A binder for this site on a bacterial putative HTH-type transcriptional regulator had to suit a chemically mixed surface. Basic side chains lay among small hydrophobic patches, and the helices and strands offered backbone groups that needed hydrogen-bond partners. All structures and binding effects described here came from prediction and scoring of the complex, not from measurement.

Target sequence: MDVTGDDLLKMLTALSNPHRLRIVGVLSAERDYVSRLAVRLGMSRPLLHMHLARLEAAGLIEGSLELSADGKAMKFFEVTPFALQLTPQTVAEAVKTLTDAATEK

Starting nanobody sequence: QVKLEESGGGLVQAGGSLRLSCAASGRTSSIIWTGWFRQTPGKERELVAAIETDDGATHYADSVKGRFTISRDNAKSTVYLQMNSLKPEDTAVYYCAAETRDSDILYWGPGTQVTVSS

Numbering runs sequentially along each chain rather than following an antibody scheme. Mutated residues are always the binder's, and the residues they touched are the target's. At the start, the binder's CDR3 reached the target's strands and the helix carrying Arg45 and His49, while CDR1, CDR2 and framework residues gathered around target Pro46. Each variant was made from the best design so far, the incumbent, and compared with it.

The first variant carried methionine in place of Ile105 and glutamate in place of Leu106, both in CDR3. Ile105 had packed against target Leu65 and Ala73, and Leu106 against His49. The pair was predicted to diminish binding sharply. No reliable pose emerged, perhaps because a charged group served poorly where leucine had provided packing, though the methionine could also have contributed.

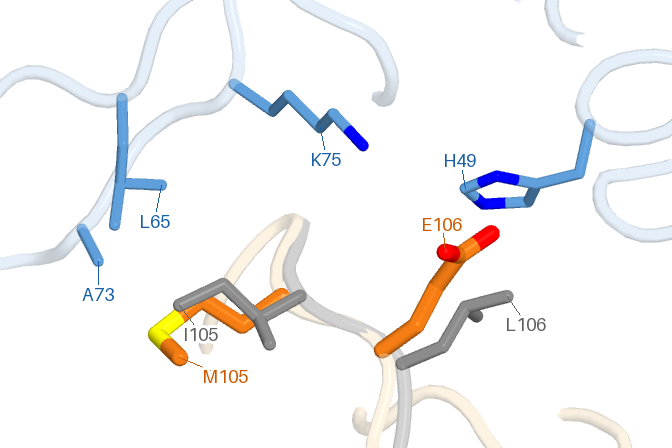
Methionine at 105 and glutamate at 106 near target His49, Leu65 and Ala73, with old side chains gray, new ones orange and target residues blue. Each close-up shows one of several predicted models, with close polar atoms joined by dashes; the description keeps to bonds found in a majority of the models.

Next came glutamate in place of both Asp102 and Asp104 in CDR3. Asp102 had rested against target Lys72. Asp104 had hydrogen-bonded to Ser35 and the backbones of Val34, Ser35, Ala73 and Lys75, while packing on Val34, Met74 and Lys75. This variant came out ahead in the prediction and became the incumbent. Glu104 kept those contacts and added a salt bridge to Lys72, Glu102 paired backbones with Ala73, and binder Trp33 gained contact with target His49. The longer acids plausibly added reach without sacrificing charge.

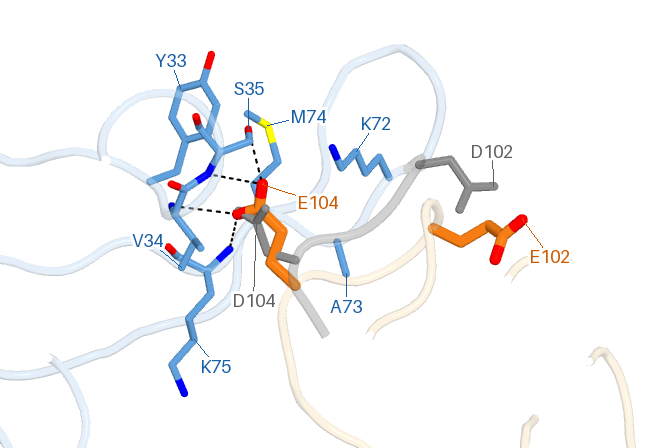
Glutamates at 102 and 104 with target Val34, Ser35, Lys72, Ala73 and Lys75.

Phenylalanine in place of Glu102, the backbone partner of Ala73, was combined with glutamine in place of Glu104, the hub of that polar network. The result was far inferior by the score, and the model could not place it confidently. Glutamine has nearly the shape of glutamate, so lost charge was a plausible cause, as was the bulky new ring.

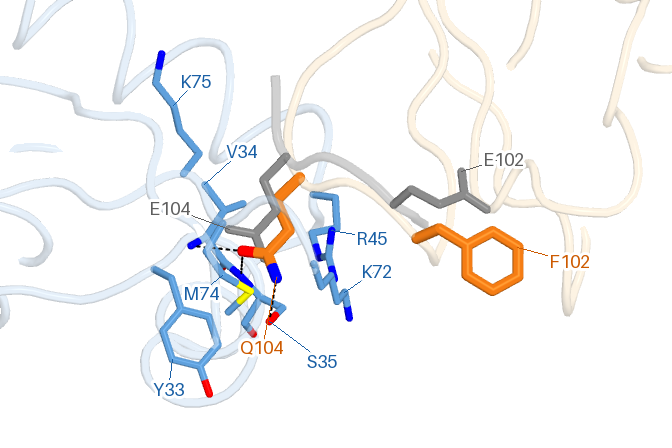
Phenylalanine at 102 and glutamine at 104 with target Val34, Ser35, Lys72 and Lys75.

Another CDR3 variant had glutamine in place of Glu99 and isoleucine in place of Glu104. Glu99 had formed a salt bridge with target Arg45 and a hydrogen bond with His49, while Glu104 had held Ser35 and nearby backbone. These mutations were predicted to be very damaging. The binding mode became uncertain, probably because both acidic anchors went at once.

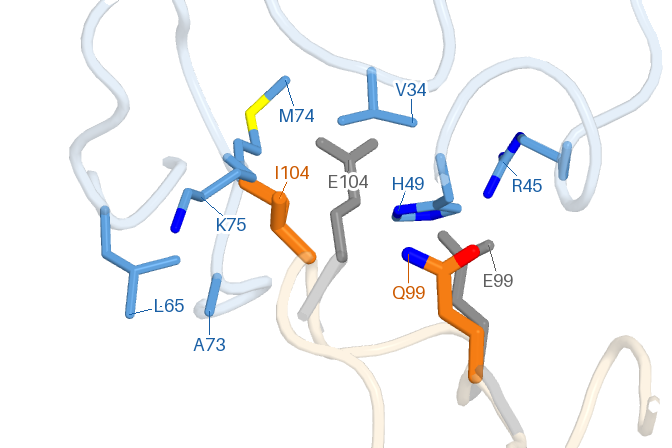
Glutamine at 99 and isoleucine at 104, laid onto the earlier pose, with target Val34, Arg45, His49 and Lys75.

Leucine in place of Ile32, a CDR1 residue that only grazed target Arg45, accompanied valine in place of Glu102, which bonded to Ala73 through its backbone. The variant fell far behind in the prediction and had no dependable pose. The earlier contacts did not explain this well, although a branched valine might have altered the loop's shape.

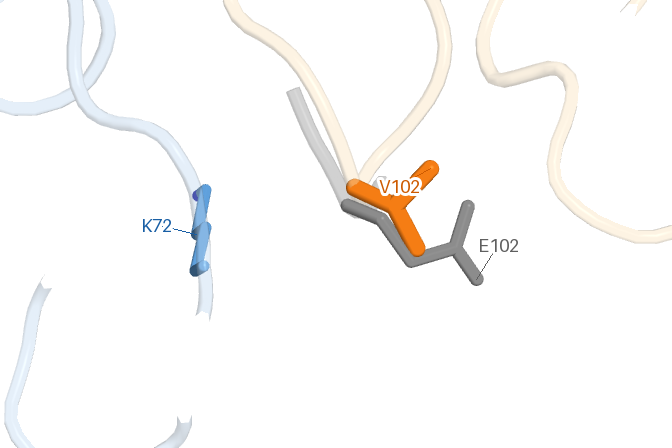
Valine at 102, laid onto the earlier pose, beside target Lys72.

Threonine in place of Glu99 and glutamine in place of Leu106 changed both CDR3 residues touching target His49, the former also paired with Arg45. Together they were predicted to be very harmful. No convincing complex formed. Threonine was presumably too short and lacked the charge for Arg45, while glutamine offered less nonpolar surface than leucine.

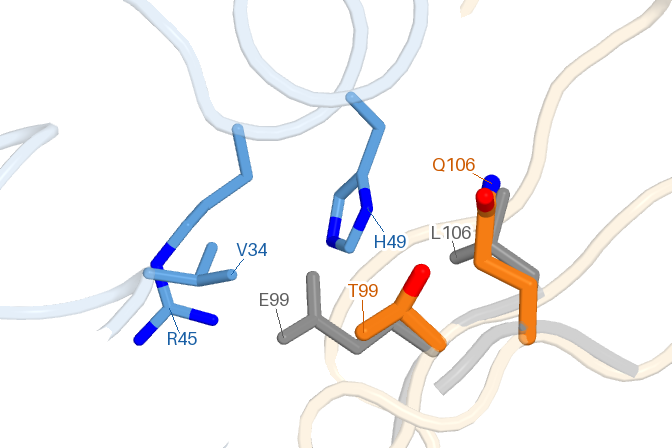
Threonine at 99 and glutamine at 106, laid onto the earlier pose, with target Val34, Arg45 and His49.

With leucine in place of Glu104 and arginine in place of Leu106, the following variant altered the partners of target Ser35 and Lys72 and of His49. It was predicted to diminish binding greatly, and its placement was unreliable. Leucine's side chain cannot accept hydrogen bonds, and arginine may have been unwelcome on an already basic surface.

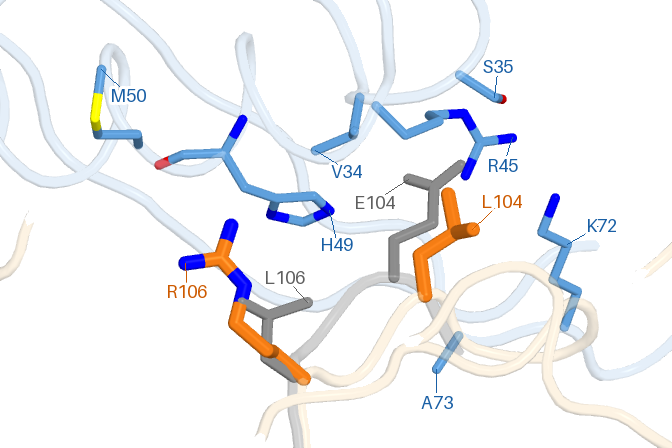
Leucine at 104 and arginine at 106, laid onto the earlier pose, with target Ser35, Arg45, His49 and Lys72.

Arginine in place of Glu52, a CDR2 residue without a stable target contact, was paired with leucine in place of Ile105, which lay against target Leu65. The pair was predicted to boost binding and was carried forward. Leu105 still packed on Leu65, Arg52 found no lasting partner, and binder His59 lost contact with target Ser44. Leucine may have fitted more comfortably, but the contacts gave no clear explanation.

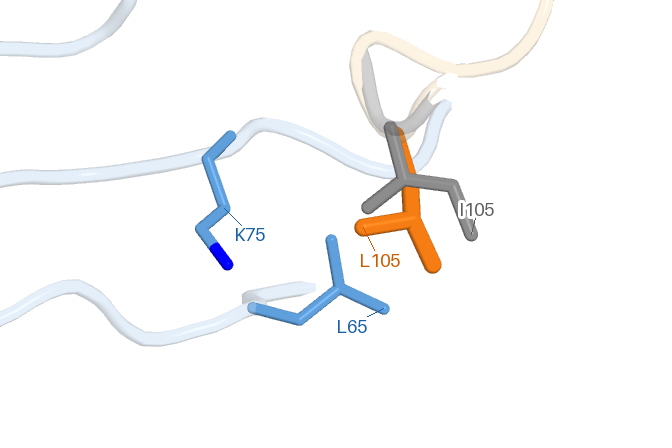
Leucine at 105 with target Leu65 and Lys75.

Serine in place of His59 in CDR2 and glycine in place of Ser103 in CDR3 changed residues that merely brushed target Leu47 and Ala73, respectively. The variant was markedly inferior by the score. Ser59 made no steady contact, and Gly103 only skimmed Ala73 and Lys75. Binder Ile32 settled against target Arg45, but the Glu102 backbone bond disappeared, along with binder Trp33's packing on target His49 and binder Leu47's on target Met50. Glycine may have loosened the loop.

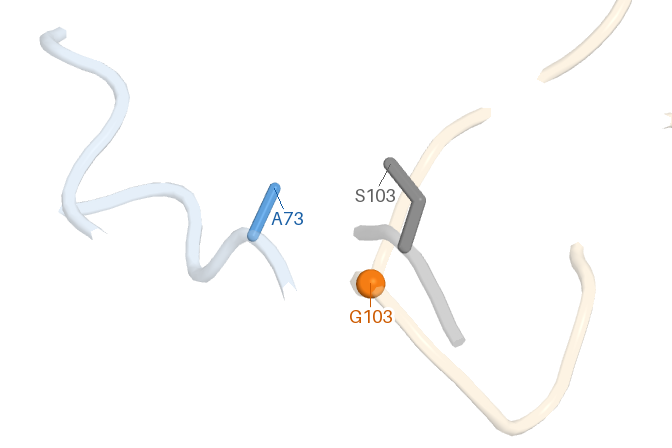
Glycine at 103 beside target Ala73.

Tyrosine in place of Arg52 and serine in place of Ala57 altered CDR2 positions with no persistent target contact. They were predicted to be tolerated, with essentially no change, and the incumbent stayed. Tyr52 packed on Pro46 and hydrogen-bonded to the backbone of target Arg45, while Ser57 remained unengaged. Extra contacts here evidently did not guarantee a better prediction.

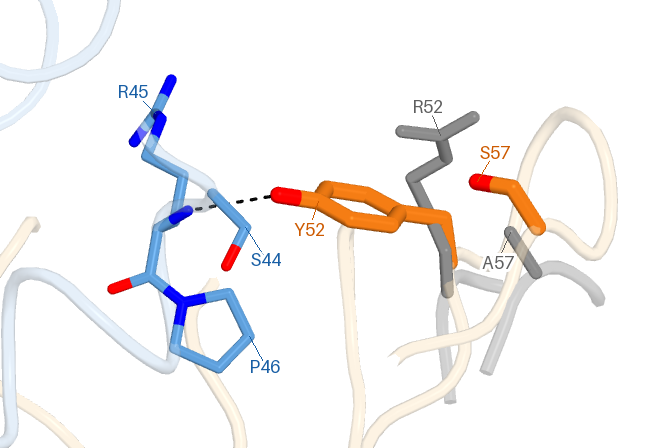
Tyrosine at 52 and serine at 57 with target Ser44, Arg45 and Pro46.

Aspartate in place of Ile32, at the edge of target Arg45, came with tryptophan in place of Leu105, the partner of Leu65. This design came out well behind in the prediction. Yet Asp32 formed a salt bridge with Arg45, and Trp105 still packed on Leu65. The contacts did not account for the loss; the indole may have been too large, or the acid costly to desolvate.

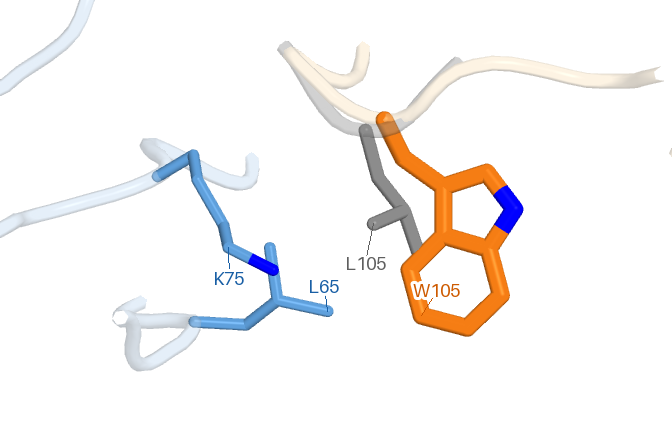
Tryptophan at 105 with target Leu65 and Lys75.

Leucine in place of Ser103, which lightly touched target Ala73, was tried with isoleucine in place of Glu104, the acid linking Ser35, Lys72 and the neighboring backbone. The combination was predicted to be severely damaging and yielded no trustworthy pose. Losing the carboxylate was the likelier cause, leaving leucine's own effect unknown.

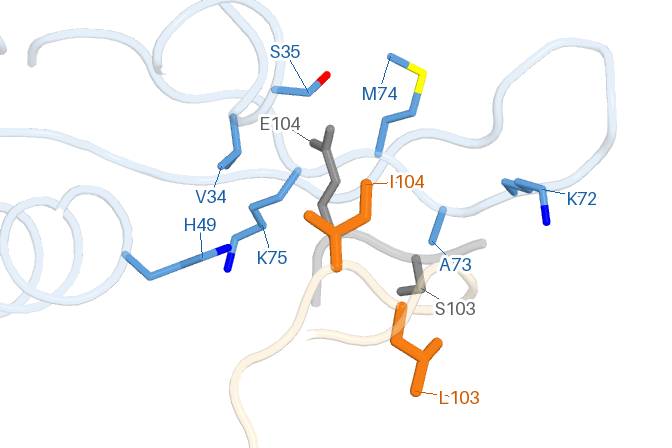
Leucine at 103 and isoleucine at 104 with target Val34, Ser35, Lys72 and Ala73.

Aspartate in place of Glu99 shortened the acid serving target Arg45 and His49, while lysine in place of Glu104 reversed the charge facing Ser35 and Lys72. Binding was predicted to diminish steeply, with no settled pose. Lysine's ammonium group cannot accept hydrogen bonds from backbone amides and would probably repel Lys72, so aspartate could not be judged separately.

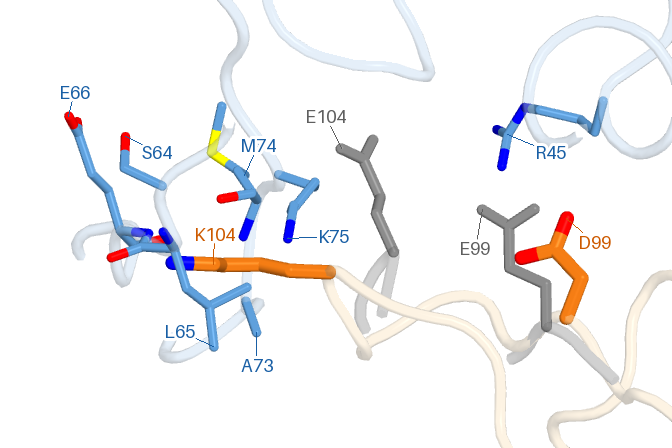
Aspartate at 99 and lysine at 104, laid onto the earlier pose, with target Arg45, Ala73, Met74 and Lys75.

Phenylalanine in place of Ala50 in CDR2 and methionine in place of Ser103 enlarged residues that had packed on target Pro46 and grazed Ala73, respectively. The pair was predicted to be advantageous and became the incumbent. Phe50 covered both Ser44 and Pro46, and Met103 packed against Ala73. Binder Phe37 took over target Met50 from binder Leu47, while Trp33 lost target His49. Better filling of space was the likely benefit, though neither mutation was tested alone.

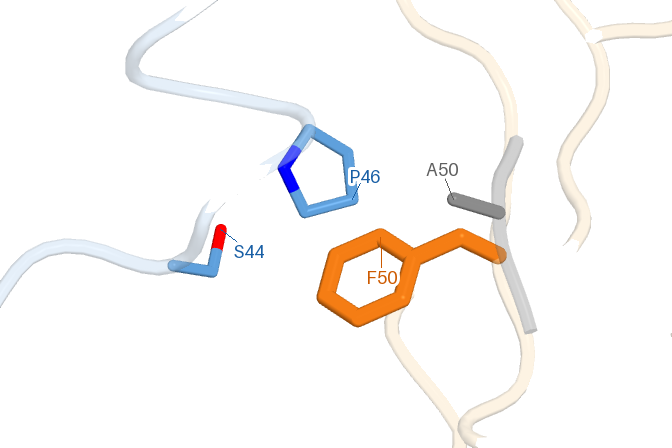
Phenylalanine at 50 with target Ser44 and Pro46.

Proline in place of Ile32, which lay just within reach of target Arg45, was joined by tryptophan in place of Phe50, which covered Ser44 and Pro46. This variant was far inferior by the score. Pro32 had no steady contact, and Trp50 kept phenylalanine's partners. New contacts appeared, including a salt bridge from binder Glu44 to target Arg20, but Glu102 and Glu104 lost their bonds to the Ala73 backbone, and Glu104 its bond to Lys75. The larger ring or rigid proline may have nudged CDR3 off the strand.

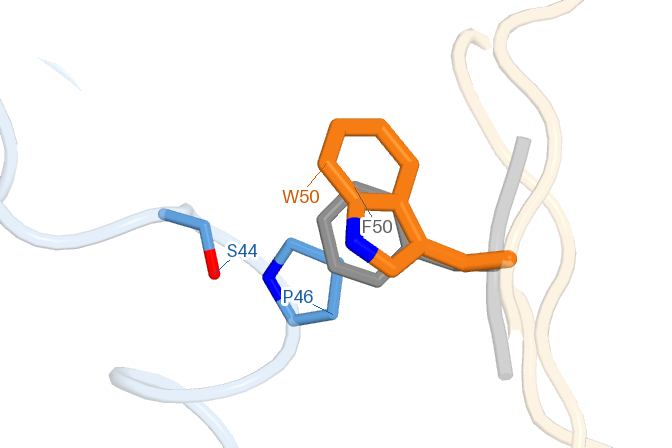
Tryptophan at 50 with target Ser44 and Pro46.

Leucine in place of both Phe50 and Glu99 changed the cover over target Ser44 and Pro46 and the polar link to Arg45 and His49. The mutations were predicted to be highly harmful. Leu50 reached only Pro46, and Leu99 packed on Arg45, Pro46 and His49 without polar bonds. The pose shifted, making some new contacts but separating binder Trp33 from target Arg45 and binder Leu47 from Pro46. Packing apparently could not replace the salt bridge and ring together.

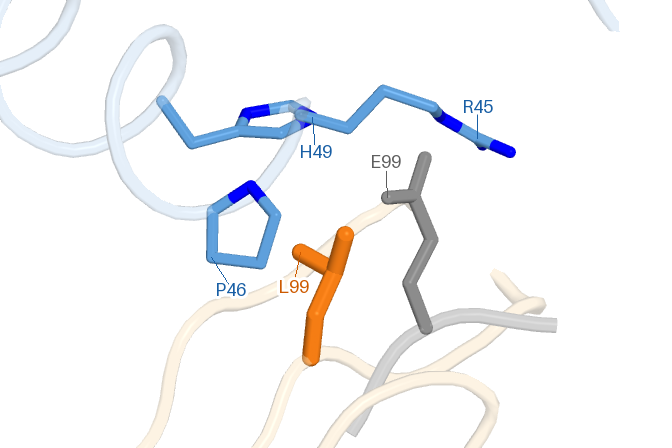
Leucine at 99 with target Arg45, Pro46 and His49.

Tryptophan in place of Arg101, a CDR3 residue in faint contact with target Lys72, accompanied methionine in place of Glu104, which still held Ser35 and the surrounding backbone. The variant trailed far behind in the prediction and lacked a credible pose. Methionine has roughly the reach of glutamate but presumably could not reproduce its hydrogen bonds.

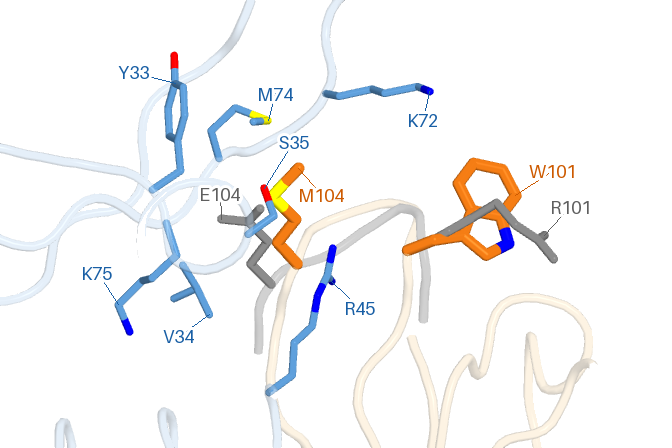
Tryptophan at 101 and methionine at 104 with target Val34, Ser35, Lys72 and Lys75.

Valine in place of Glu102 and methionine in place of Glu104 changed the residues paired with the backbone of target Ala73. They were predicted to diminish binding heavily. Val102 had no stable contact, and Met104 merely packed on Ser35. Binder Ile32 gained packing on target Arg45, but Leu105 left Leu65 and Lys75, suggesting that the acids had also positioned their hydrophobic neighbor.

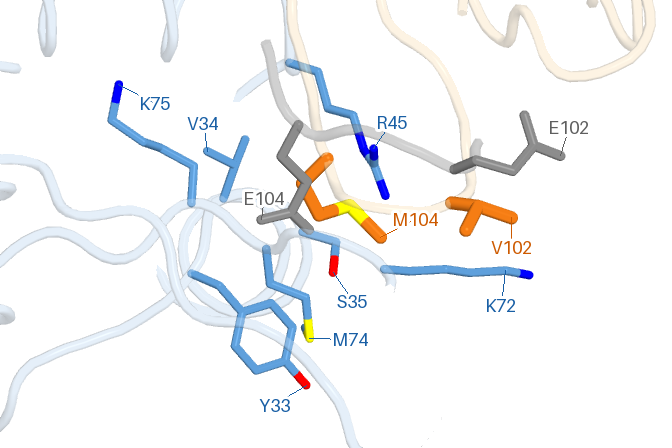
Valine at 102 and methionine at 104 with target Val34, Ser35, Lys72 and Lys75.

The best design overall combined Phe50, Arg52, Glu102, Met103, Glu104 and Leu105. It was predicted to bind far better than the start, with a confidently modelled interface.

Final nanobody sequence: QVKLEESGGGLVQAGGSLRLSCAASGRTSSIIWTGWFRQTPGKERELVAFIRTDDGATHYADSVKGRFTISRDNAKSTVYLQMNSLKPEDTAVYYCAAETREMELLYWGPGTQVTVSS

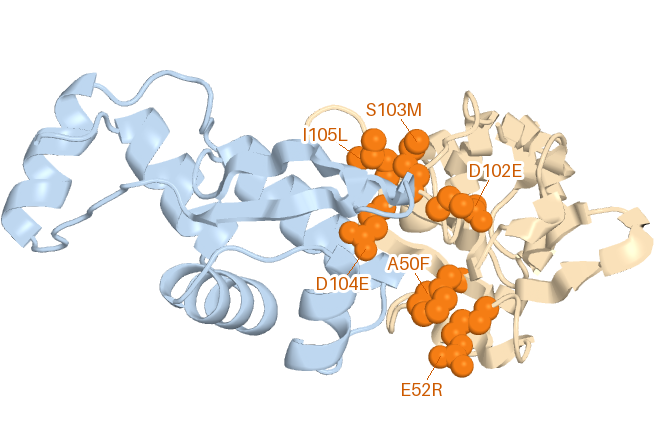
The final complex, with the target pale blue, the binder pale orange and side chains that differ from the start as orange spheres.

The predictions favored a binder with acidic anchors in CDR3. Position 104 wanted a carboxylate, with glutamate in the best design, to meet target Ser35 and the backbones of Val34, Ser35 and Lys75. Every variant with a neutral or basic residue there scored far worse. Glutamate was also favored at 99, facing target Arg45 and His49, and at 102, whose backbone paired with Ala73. Because all mutations came in pairs, these preferences were inferred from recurring patterns.

Around the anchors, the predictions favored fitted hydrophobic side chains: phenylalanine at 50 over target Ser44 and Pro46, methionine at 103 on Ala73, leucine at 105 on Leu65 and Lys75, and leucine at 106 on His49. Binder Trp33, Phe37 and Leu47 completed the packing against the helix carrying target Pro46 and Met50, while position 52 accepted varied residues. The predictions argued against removing the acids and, less firmly, against tryptophan at 50 or 105, glycine at 103, polar residues at 106, and new peripheral contacts gained at the expense of CDR3's backbone hydrogen bonds.